The target is region 4 of sigma-70 from Pseudonocardiaceae.

Target sequence: MTTAVRRLNPLTVEAALRGRRAYRDLLAPEAAEVLRILARRGDPLDQVAELLDVDPHKIAGRLTAARPR

Starting antibody Fv, numbered sequentially along each chain: VH: EVQLLESGGGLVQPGGSLRLSCAASGFDFSLSEMSWVRQAPGKGLEWVSSIQEWDVTIYYADSVKGRFTISRDNSKNTLYLQMNSLRAEDTAVYYCARDKEGGDKSDSDDIVWGQGTTVTVSS VL: QAVLTQPASLSASPGASASLTCTLRSGINVGSKRIYWYQQKPGSPPQYLLRYRSDSKKQQGSGVPSRFSGSKDASANAGILLISGLQSEDEADYYCMIVDGTRSVFGGGTKLTVL

Here is the predicted structure of the unmutated complex.
Amino acid sequence: MTTAVRRLNPLTVEAALRGRRAYRDLLAPEAAEVLRILARRGDPLDQVAELLDVDPHKIAGRLTAARPR
Amino acid sequence: EVQLLESGGGLVQPGGSLRLSCAASGFDFSLSEMSWVRQAPGKGLEWVSSIQEWDVTIYYADSVKGRFTISRDNSKNTLYLQMNSLRAEDTAVYYCARDKEGGDKSDSDDIVWGQGTTVTVSS
Amino acid sequence: QAVLTQPASLSASPGASASLTCTLRSGINVGSKRIYWYQQKPGSPPQYLLRYRSDSKKQQGSGVPSRFSGSKDASANAGILLISGLQSEDEADYYCMIVDGTRSVFGGGTKLTVL
């Protein structure tokens, strides 16, 4: 039995996008997906930080990296 | 019990170097953002540098960029600040600070400061 | 213009309340910011009091009395530290802090005198 890669829960992603789930409560793939969506929307760093209840420096690099090429 | 103990301060001439250490205990060091904050005599607090709990991301104040290097050794629960090309205006008490938010819920989310170590840059 | 502005000093009587302000410069909206507050007594390191974004998104430091609380004044673009029931041991310097982009920025501090 190997530890499975923890899967993204689409309901958790939706909850975070609505401001109902904080960054600290997201699994790594959920945080990546939330930041990808918000980066593609062009949401400003401060608004993303407020939505996810996190300081902007924690997500600034990840948000930039999630922007499309 | 979360504890931070800075060391490595001292008297140094301008242009010299010092390496500060901050020994941490009582929490999962690898899950905490660590920072250096300094306070010049009679002055307010000035943020110097931060290193995120994930050792990928480091930030510096403009006043120290290129001269100071923050690092951490999670196996020794120790934060470092290498200070090169020191100037008189770097004279201060240097504090390390721990900020942990989320992750392992068994640790407190409190921000904890060390006792500080004094750096004096003087001819 | 400084990122955070705090009055240099404030005086209040024992038993009264003190309202310490931390005003953000034009261009930074207090509504989206988490405001950190620290207390520093002479000869001692700073101590964490609390961080406040909203009543539902806040954290009080362990052992910090409930008479210390955070709030915001949106019309003044300011964070507020309220200290009620002032005691002589509350005489200290008080610093606010925010994360502005990738930088942590402190206010200049307020010296609170309890007379």

All structures and effects on binding are computed rather than measured, and reflect a structure prediction model's assessment of the interface.

The first variant changes heavy-chain E to S at position 101 in CDR-H3, where the glutamate forms a salt bridge with target R24 but also lies near the negatively charged target D55. The result is a predicted gain over the starting design, and the variant becomes the baseline. Serine only grazes target Y23, R24 and K58, while nearby contacts reorganize. Heavy-chain D99 pairs with target K58, heavy-chain E53 leaves that lysine for target Y23 and R62, and light-chain R53 loses its bonds to target D53 and V54. Relief of charge repulsion, together with the new pairings, may outweigh the lost contacts.

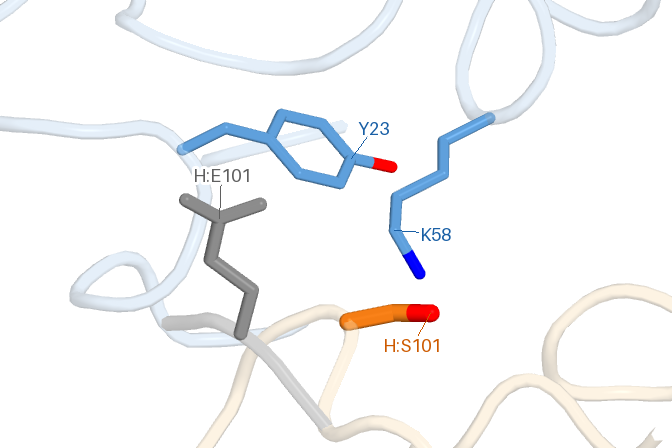
Heavy-chain E to S at position 101, with the old binder laid onto the new pose, the old side chain in gray, the new one in orange, and target Y23 and K58 in blue. Dashes in these pictures mark polar contacts in a single prediction; a bond that most other predictions lack is treated as absent in the text.

On this baseline, heavy-chain E to A at position 33 removes a CDR-H1 side chain that rests against target H57, hydrogen-bonds to it and forms a salt bridge with target K58. The replacement is predicted to diminish binding and is dropped. Alanine makes no lasting contact, and a new hydrogen bond from the heavy-chain K100 backbone to target K58 apparently cannot make up for a carboxylate that engages two adjacent residues.

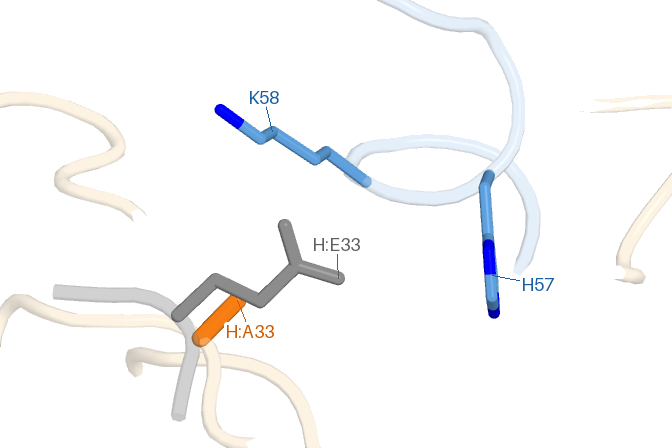
Heavy-chain E to A at position 33, with target H57 and K58.

Heavy-chain G to V at position 102 adds a side chain where CDR-H3 only brushes target Y23, R24 and L26. This is computed to be favorable, and V102 joins S101 in the baseline. Valine settles against target Y23 and A28, and heavy-chain K100 gains contact with target R24. The aromatic ring and alanine methyl probably offer a nonpolar patch that glycine leaves uncovered.

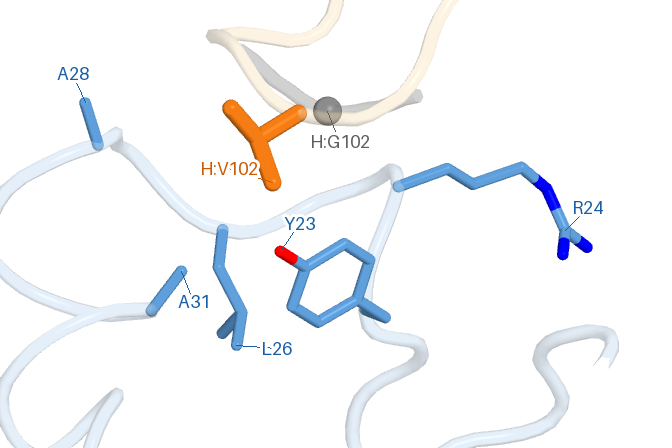
Heavy-chain G to V at position 102, with target Y23, R24, L26, A28 and A31.

Further along CDR-H3, heavy-chain K to R at position 105 exchanges a lysine that lies against target D25. Predicted binding is essentially unchanged, so lysine stays. Arginine leans on target R21 instead, where repulsion between like charges may cancel any benefit of the contact.

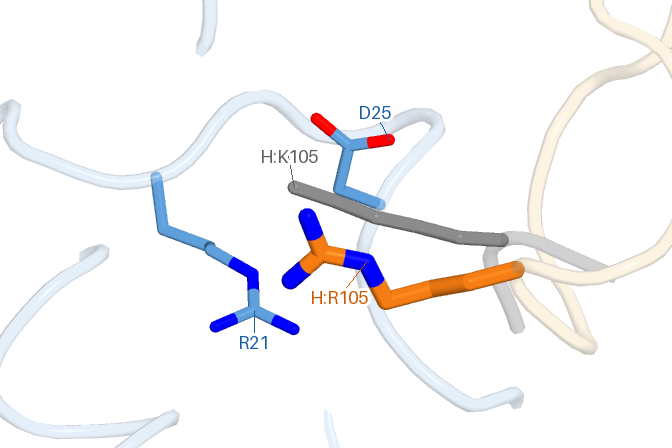
Heavy-chain K to R at position 105, with target R21 and D25.

Heavy-chain G to F at position 103 alters a CDR-H3 glycine whose backbone hydrogen-bonds to that of target L26. The outcome is a predicted loss, and glycine is retained. The ring reaches target Y23, A28 and A31, but the backbone bond disappears and the binder shifts. Although other contacts form, heavy-chain E33, E53 and K100 lose hydrogen bonds to target H57, Y23 and R24, respectively. Glycine likely allows a close backbone approach that a bulky residue prevents.

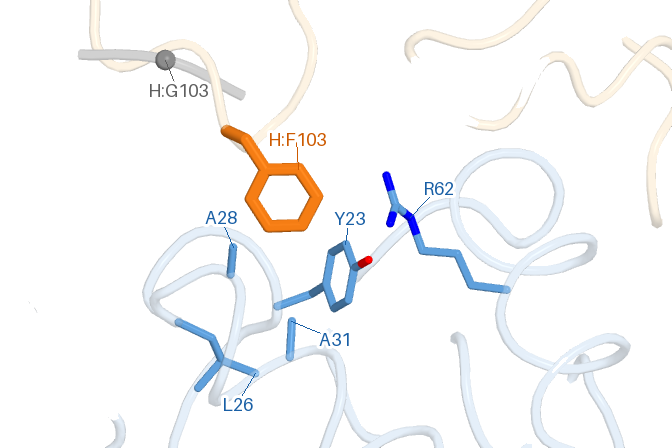
Heavy-chain G to F at position 103, with the old binder laid onto the new pose, beside target Y23, L26, A28, A31 and R62.

In CDR-H2, heavy-chain D to Y at position 55 replaces an aspartate in marginal contact with target R62. The computed effect is neutral, and the baseline stands. Tyrosine finds no stable partner, which suggests a peripheral position, although heavy-chain D104 picks up a contact with target L27.

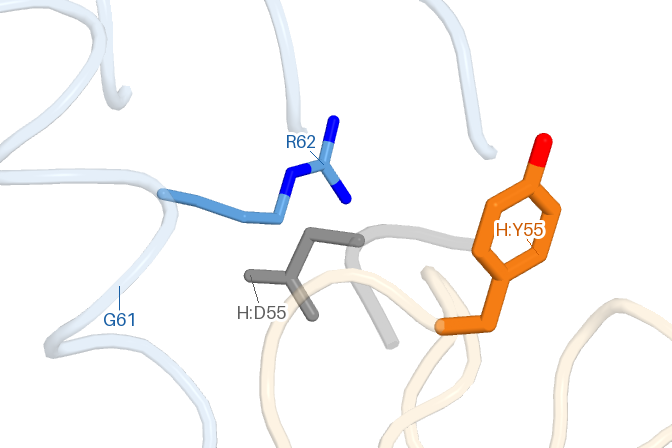
Heavy-chain D to Y at position 55, with target G61 and R62.

Light-chain Y to R at position 36 changes a CDR-L1 tyrosine that hydrogen-bonds to target D55. The variant is predicted to bind about as well as the baseline and is not adopted. Arginine forms a salt bridge with the same aspartate, while light-chain R51 comes near the like-charged target R24. The new charge pair may be offset by that repulsion or by the cost of shedding water.

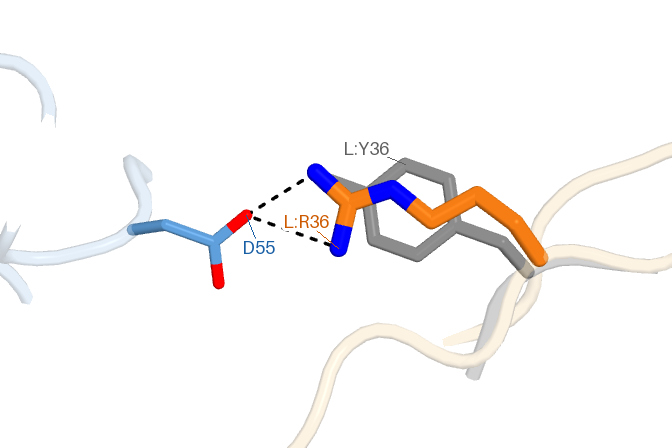
Light-chain Y to R at position 36, with target D55.

Heavy-chain Y to H at position 59 affects a CDR-H2 tyrosine that lies against target H57 and hydrogen-bonds to its backbone. The replacement is computed to be unfavorable and is discarded. Histidine keeps only faint contact with target H57, although heavy-chain Q52 now meets target K58. The shorter side chain probably cannot match the reach of tyrosine's ring and hydroxyl.

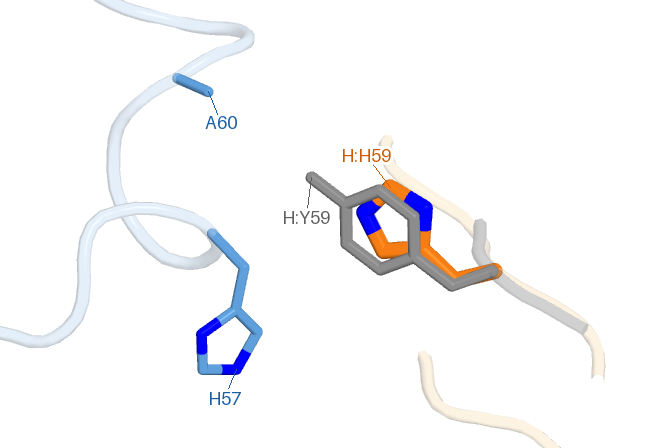
Heavy-chain Y to H at position 59, with target H57 and A60.

Light-chain Y to F at position 36 removes just the hydroxyl that bonds to target D55. There is no clear predicted change, and tyrosine remains. Phenylalanine only skims the aspartate, so this hydrogen bond seems to add little. As with arginine here, altering the polar contact has little computed consequence.

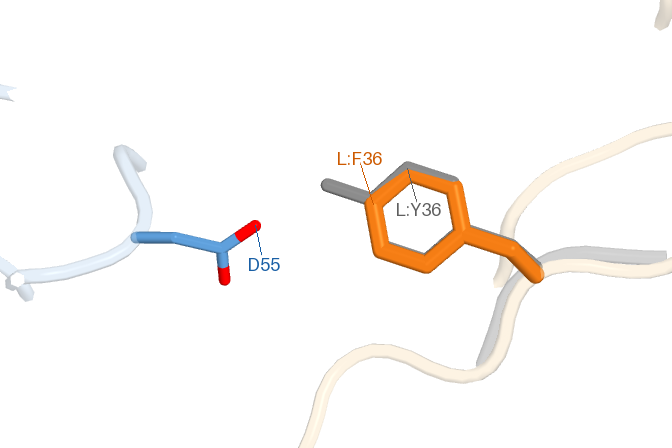
Light-chain Y to F at position 36, with target D55.

In CDR-L2, light-chain R to N at position 53 removes an arginine that forms a salt bridge with target E50 in the baseline. Computed binding holds level, and arginine is kept. Asparagine makes only glancing contact with target E50 and D53, while heavy-chain D104 meets target L27 and light-chain R34 meets target V54. Either the salt bridge is worth little or these contacts compensate.

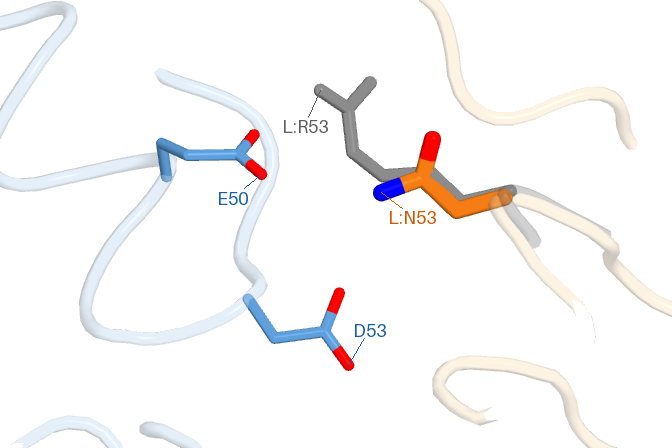
Light-chain R to N at position 53, with target E50 and D53.

Heavy-chain V to F at position 102 enlarges the residue that covers target Y23 and A28. The prediction is comparable to the baseline, which keeps valine. Phenylalanine extends to target R24 and A31 as well, and heavy-chain G103 gains a backbone bond to target R24, but heavy-chain E53 loses its hydrogen bond to target Y23. Valine may already capture most of what this patch offers.

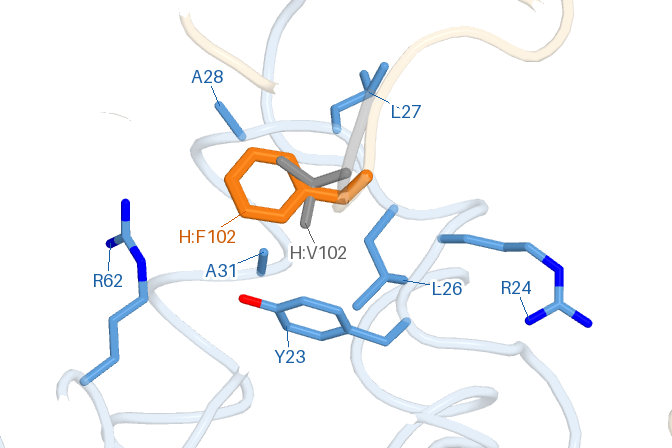
Heavy-chain V to F at position 102, with target Y23, R24, L26, L27, A28, A31 and R62.

Heavy-chain W to Q at position 54 exchanges a CDR-H2 tryptophan that scarcely reaches target R62. The replacement is computed to be neutral and is not carried forward. Glutamine is just as loosely engaged with that arginine, suggesting that the large ring contributes little to the interface.

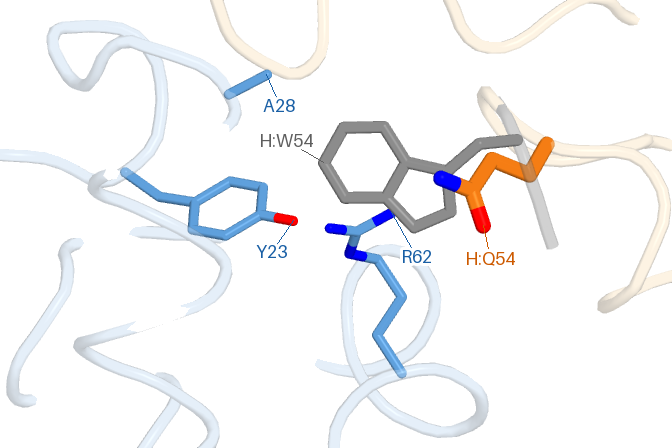
Heavy-chain W to Q at position 54, with target Y23, A28 and R62.

Heavy-chain G to L at position 103 places an aliphatic side chain on the residue that pairs with the target L26 backbone. A large predicted loss follows, so glycine stays. Leucine contacts target Y23, but the binder moves, losing the backbone bond and the same heavy-chain E33, E53 and K100 hydrogen bonds as with phenylalanine. The shared pattern points to added bulk or lost backbone flexibility rather than to the aromatic ring itself.

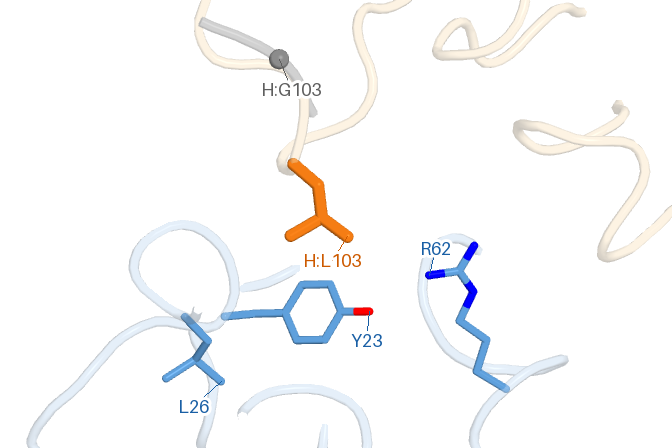
Heavy-chain G to L at position 103, with the old binder laid onto the new pose, beside target Y23, L26 and R62.

Heavy-chain K to N at position 105 shortens and neutralizes the side chain resting on target D25. Predicted binding is about the same, and the baseline is unchanged. Asparagine hardly engages the aspartate. Together with the arginine variant, this suggests that the lysine's contact is dispensable.

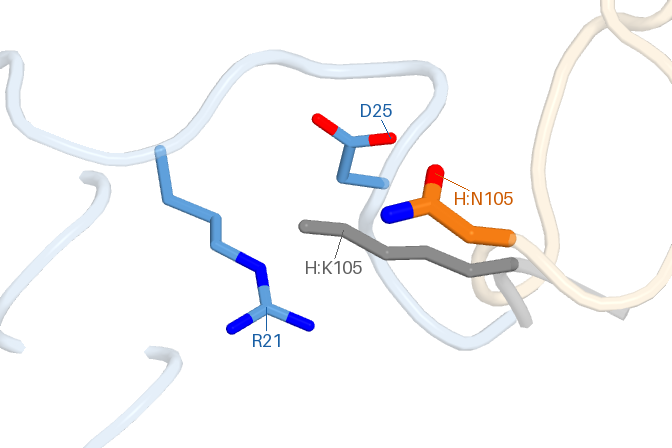
Heavy-chain K to N at position 105, with target R21 and D25.

In CDR-L1, light-chain R to I at position 34 replaces an arginine that forms salt bridges with target D53 and D55. The replacement is predicted to boost binding and enters the baseline. Isoleucine sits against target V54, between the two aspartates in sequence. Heavy-chain Q52 takes over from heavy-chain Y59 in bonding to the target H57 backbone, heavy-chain K100 pairs with target D25, and heavy-chain D104 meets target L27. The links from heavy-chain E53 to target Y23 and from light-chain R53 to target E50 are lost. Nonpolar contact may suit this spot better than salt bridges that compete with water, though the wider rearrangement could also contribute.

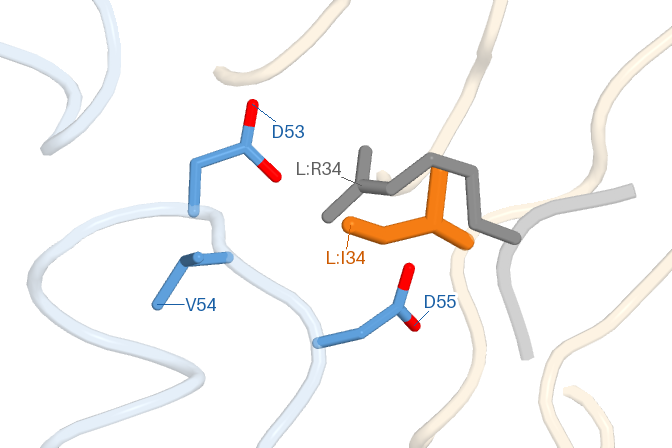
Light-chain R to I at position 34, with target D53, V54 and D55.

With light-chain I34 in place, heavy-chain G to F at position 103 again alters the glycine bonded to the target L26 backbone. It is computed to be strongly unfavorable and is rejected. The ring once more lies on target Y23, A28 and A31 as the binder shifts and the backbone bond breaks. Heavy-chain K100 loses its hold on target R24 and D25, which a new salt bridge from heavy-chain D55 to target R62 apparently cannot offset.

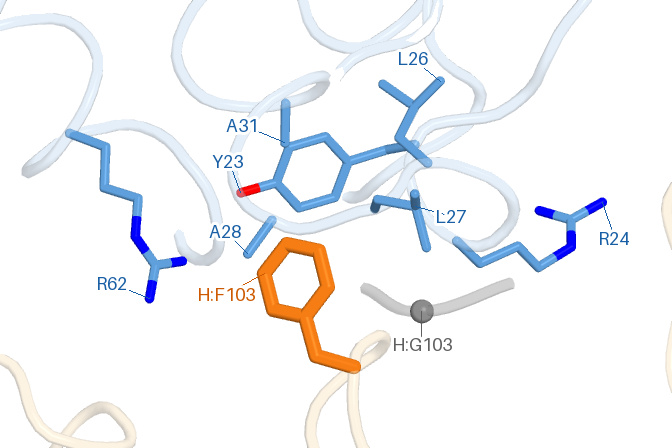
Heavy-chain G to F at position 103, with target Y23, R24, L26, L27, A28, A31 and R62.

Heavy-chain S to K at position 106 adds a positive charge at a CDR-H3 site with no persistent target contact. No appreciable change in binding is predicted, and serine is retained. Lysine also finds no partner, which probably explains the indifference.

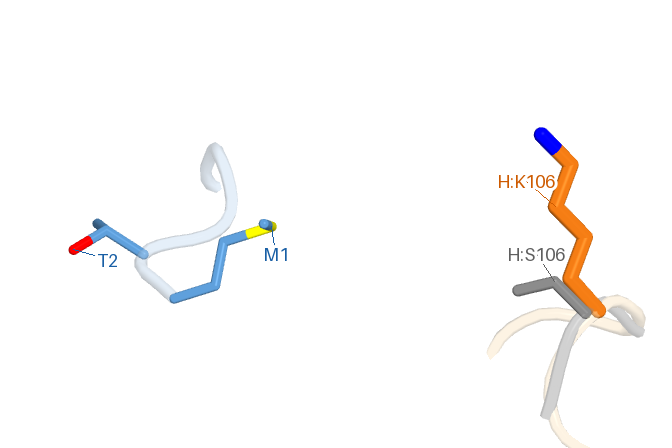
Heavy-chain S to K at position 106, with target M1 and T2.

Heavy-chain V to F at position 102 is also tested on this baseline, where valine still covers target Y23 and A28. The computed effect is again neutral, and valine stays. Phenylalanine additionally reaches target A31 and R62, and target K58 trades its hydrogen bond with heavy-chain S101 for bonds to the heavy-chain D99 and K100 backbones. The position seems to have room for a larger residue without rewarding it.

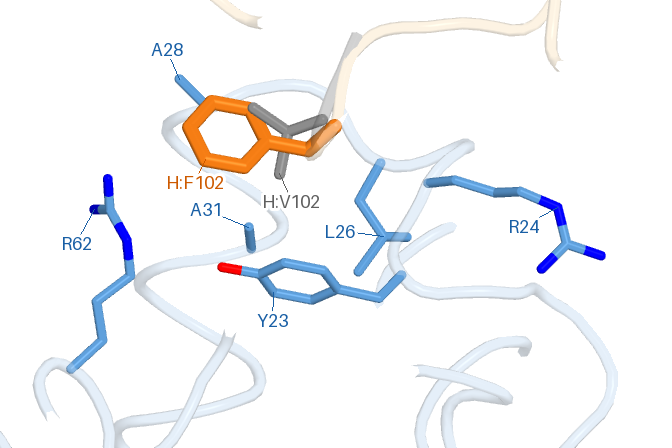
Heavy-chain V to F at position 102, with target Y23, R24, L26, A28, A31 and R62.

The best design overall combines heavy-chain E to S at position 101, heavy-chain G to V at position 102 and light-chain R to I at position 34. It shows a large predicted gain over the start, and its interface is modelled with confidence.

Final sequence: VH: EVQLLESGGGLVQPGGSLRLSCAASGFDFSLSEMSWVRQAPGKGLEWVSSIQEWDVTIYYADSVKGRFTISRDNSKNTLYLQMNSLRAEDTAVYYCARDKSVGDKSDSDDIVWGQGTTVTVSS VL: QAVLTQPASLSASPGASASLTCTLRSGINVGSKIIYWYQQKPGSPPQYLLRYRSDSKKQQGSGVPSRFSGSKDASANAGILLISGLQSEDEADYYCMIVDGTRSVFGGGTKLTVL

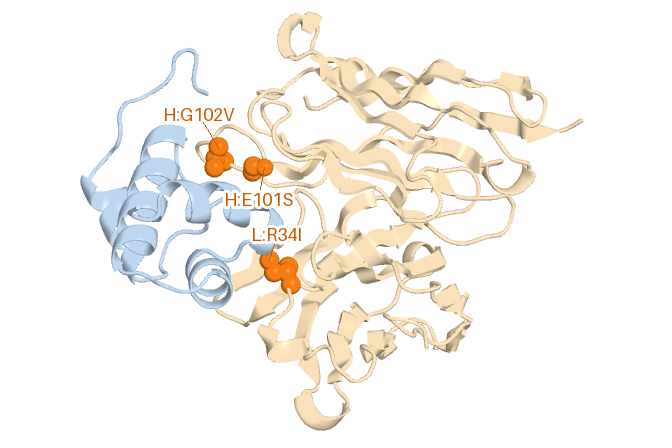
The whole final complex, with the target in pale blue, the binder in pale orange and the side chains that differ from the start as orange spheres.

Against this target, the predictions favor a CDR-H3 that lies close along target residues Y23 to A28. In the heavy chain, that means small, neutral serine rather than glutamate at position 101, a nonpolar side chain at 102, where valine suffices, and glycine at 103 to preserve the backbone bond with target L26. Heavy-chain K100 and D99 support this loop in the model by engaging target R24, D25 and K58, though neither is varied.

Around target H57 and K58, the predictions favor acidic heavy-chain E33. They also prefer tyrosine to histidine at heavy-chain position 59, although that comparison precedes the rearrangement in which heavy-chain Q52 takes over its hydrogen bond. At light-chain position 34, they favor nonpolar isoleucine against target V54 over arginine paired with the flanking aspartates. The replacements tried at heavy-chain positions 54, 55, 105 and 106 and light-chain positions 36 and 53 make little computed difference. The changes to avoid are removing the heavy-chain E33 carboxylate, placing an acid near target D55 at heavy-chain position 101 and, above all, adding bulk at heavy-chain position 103.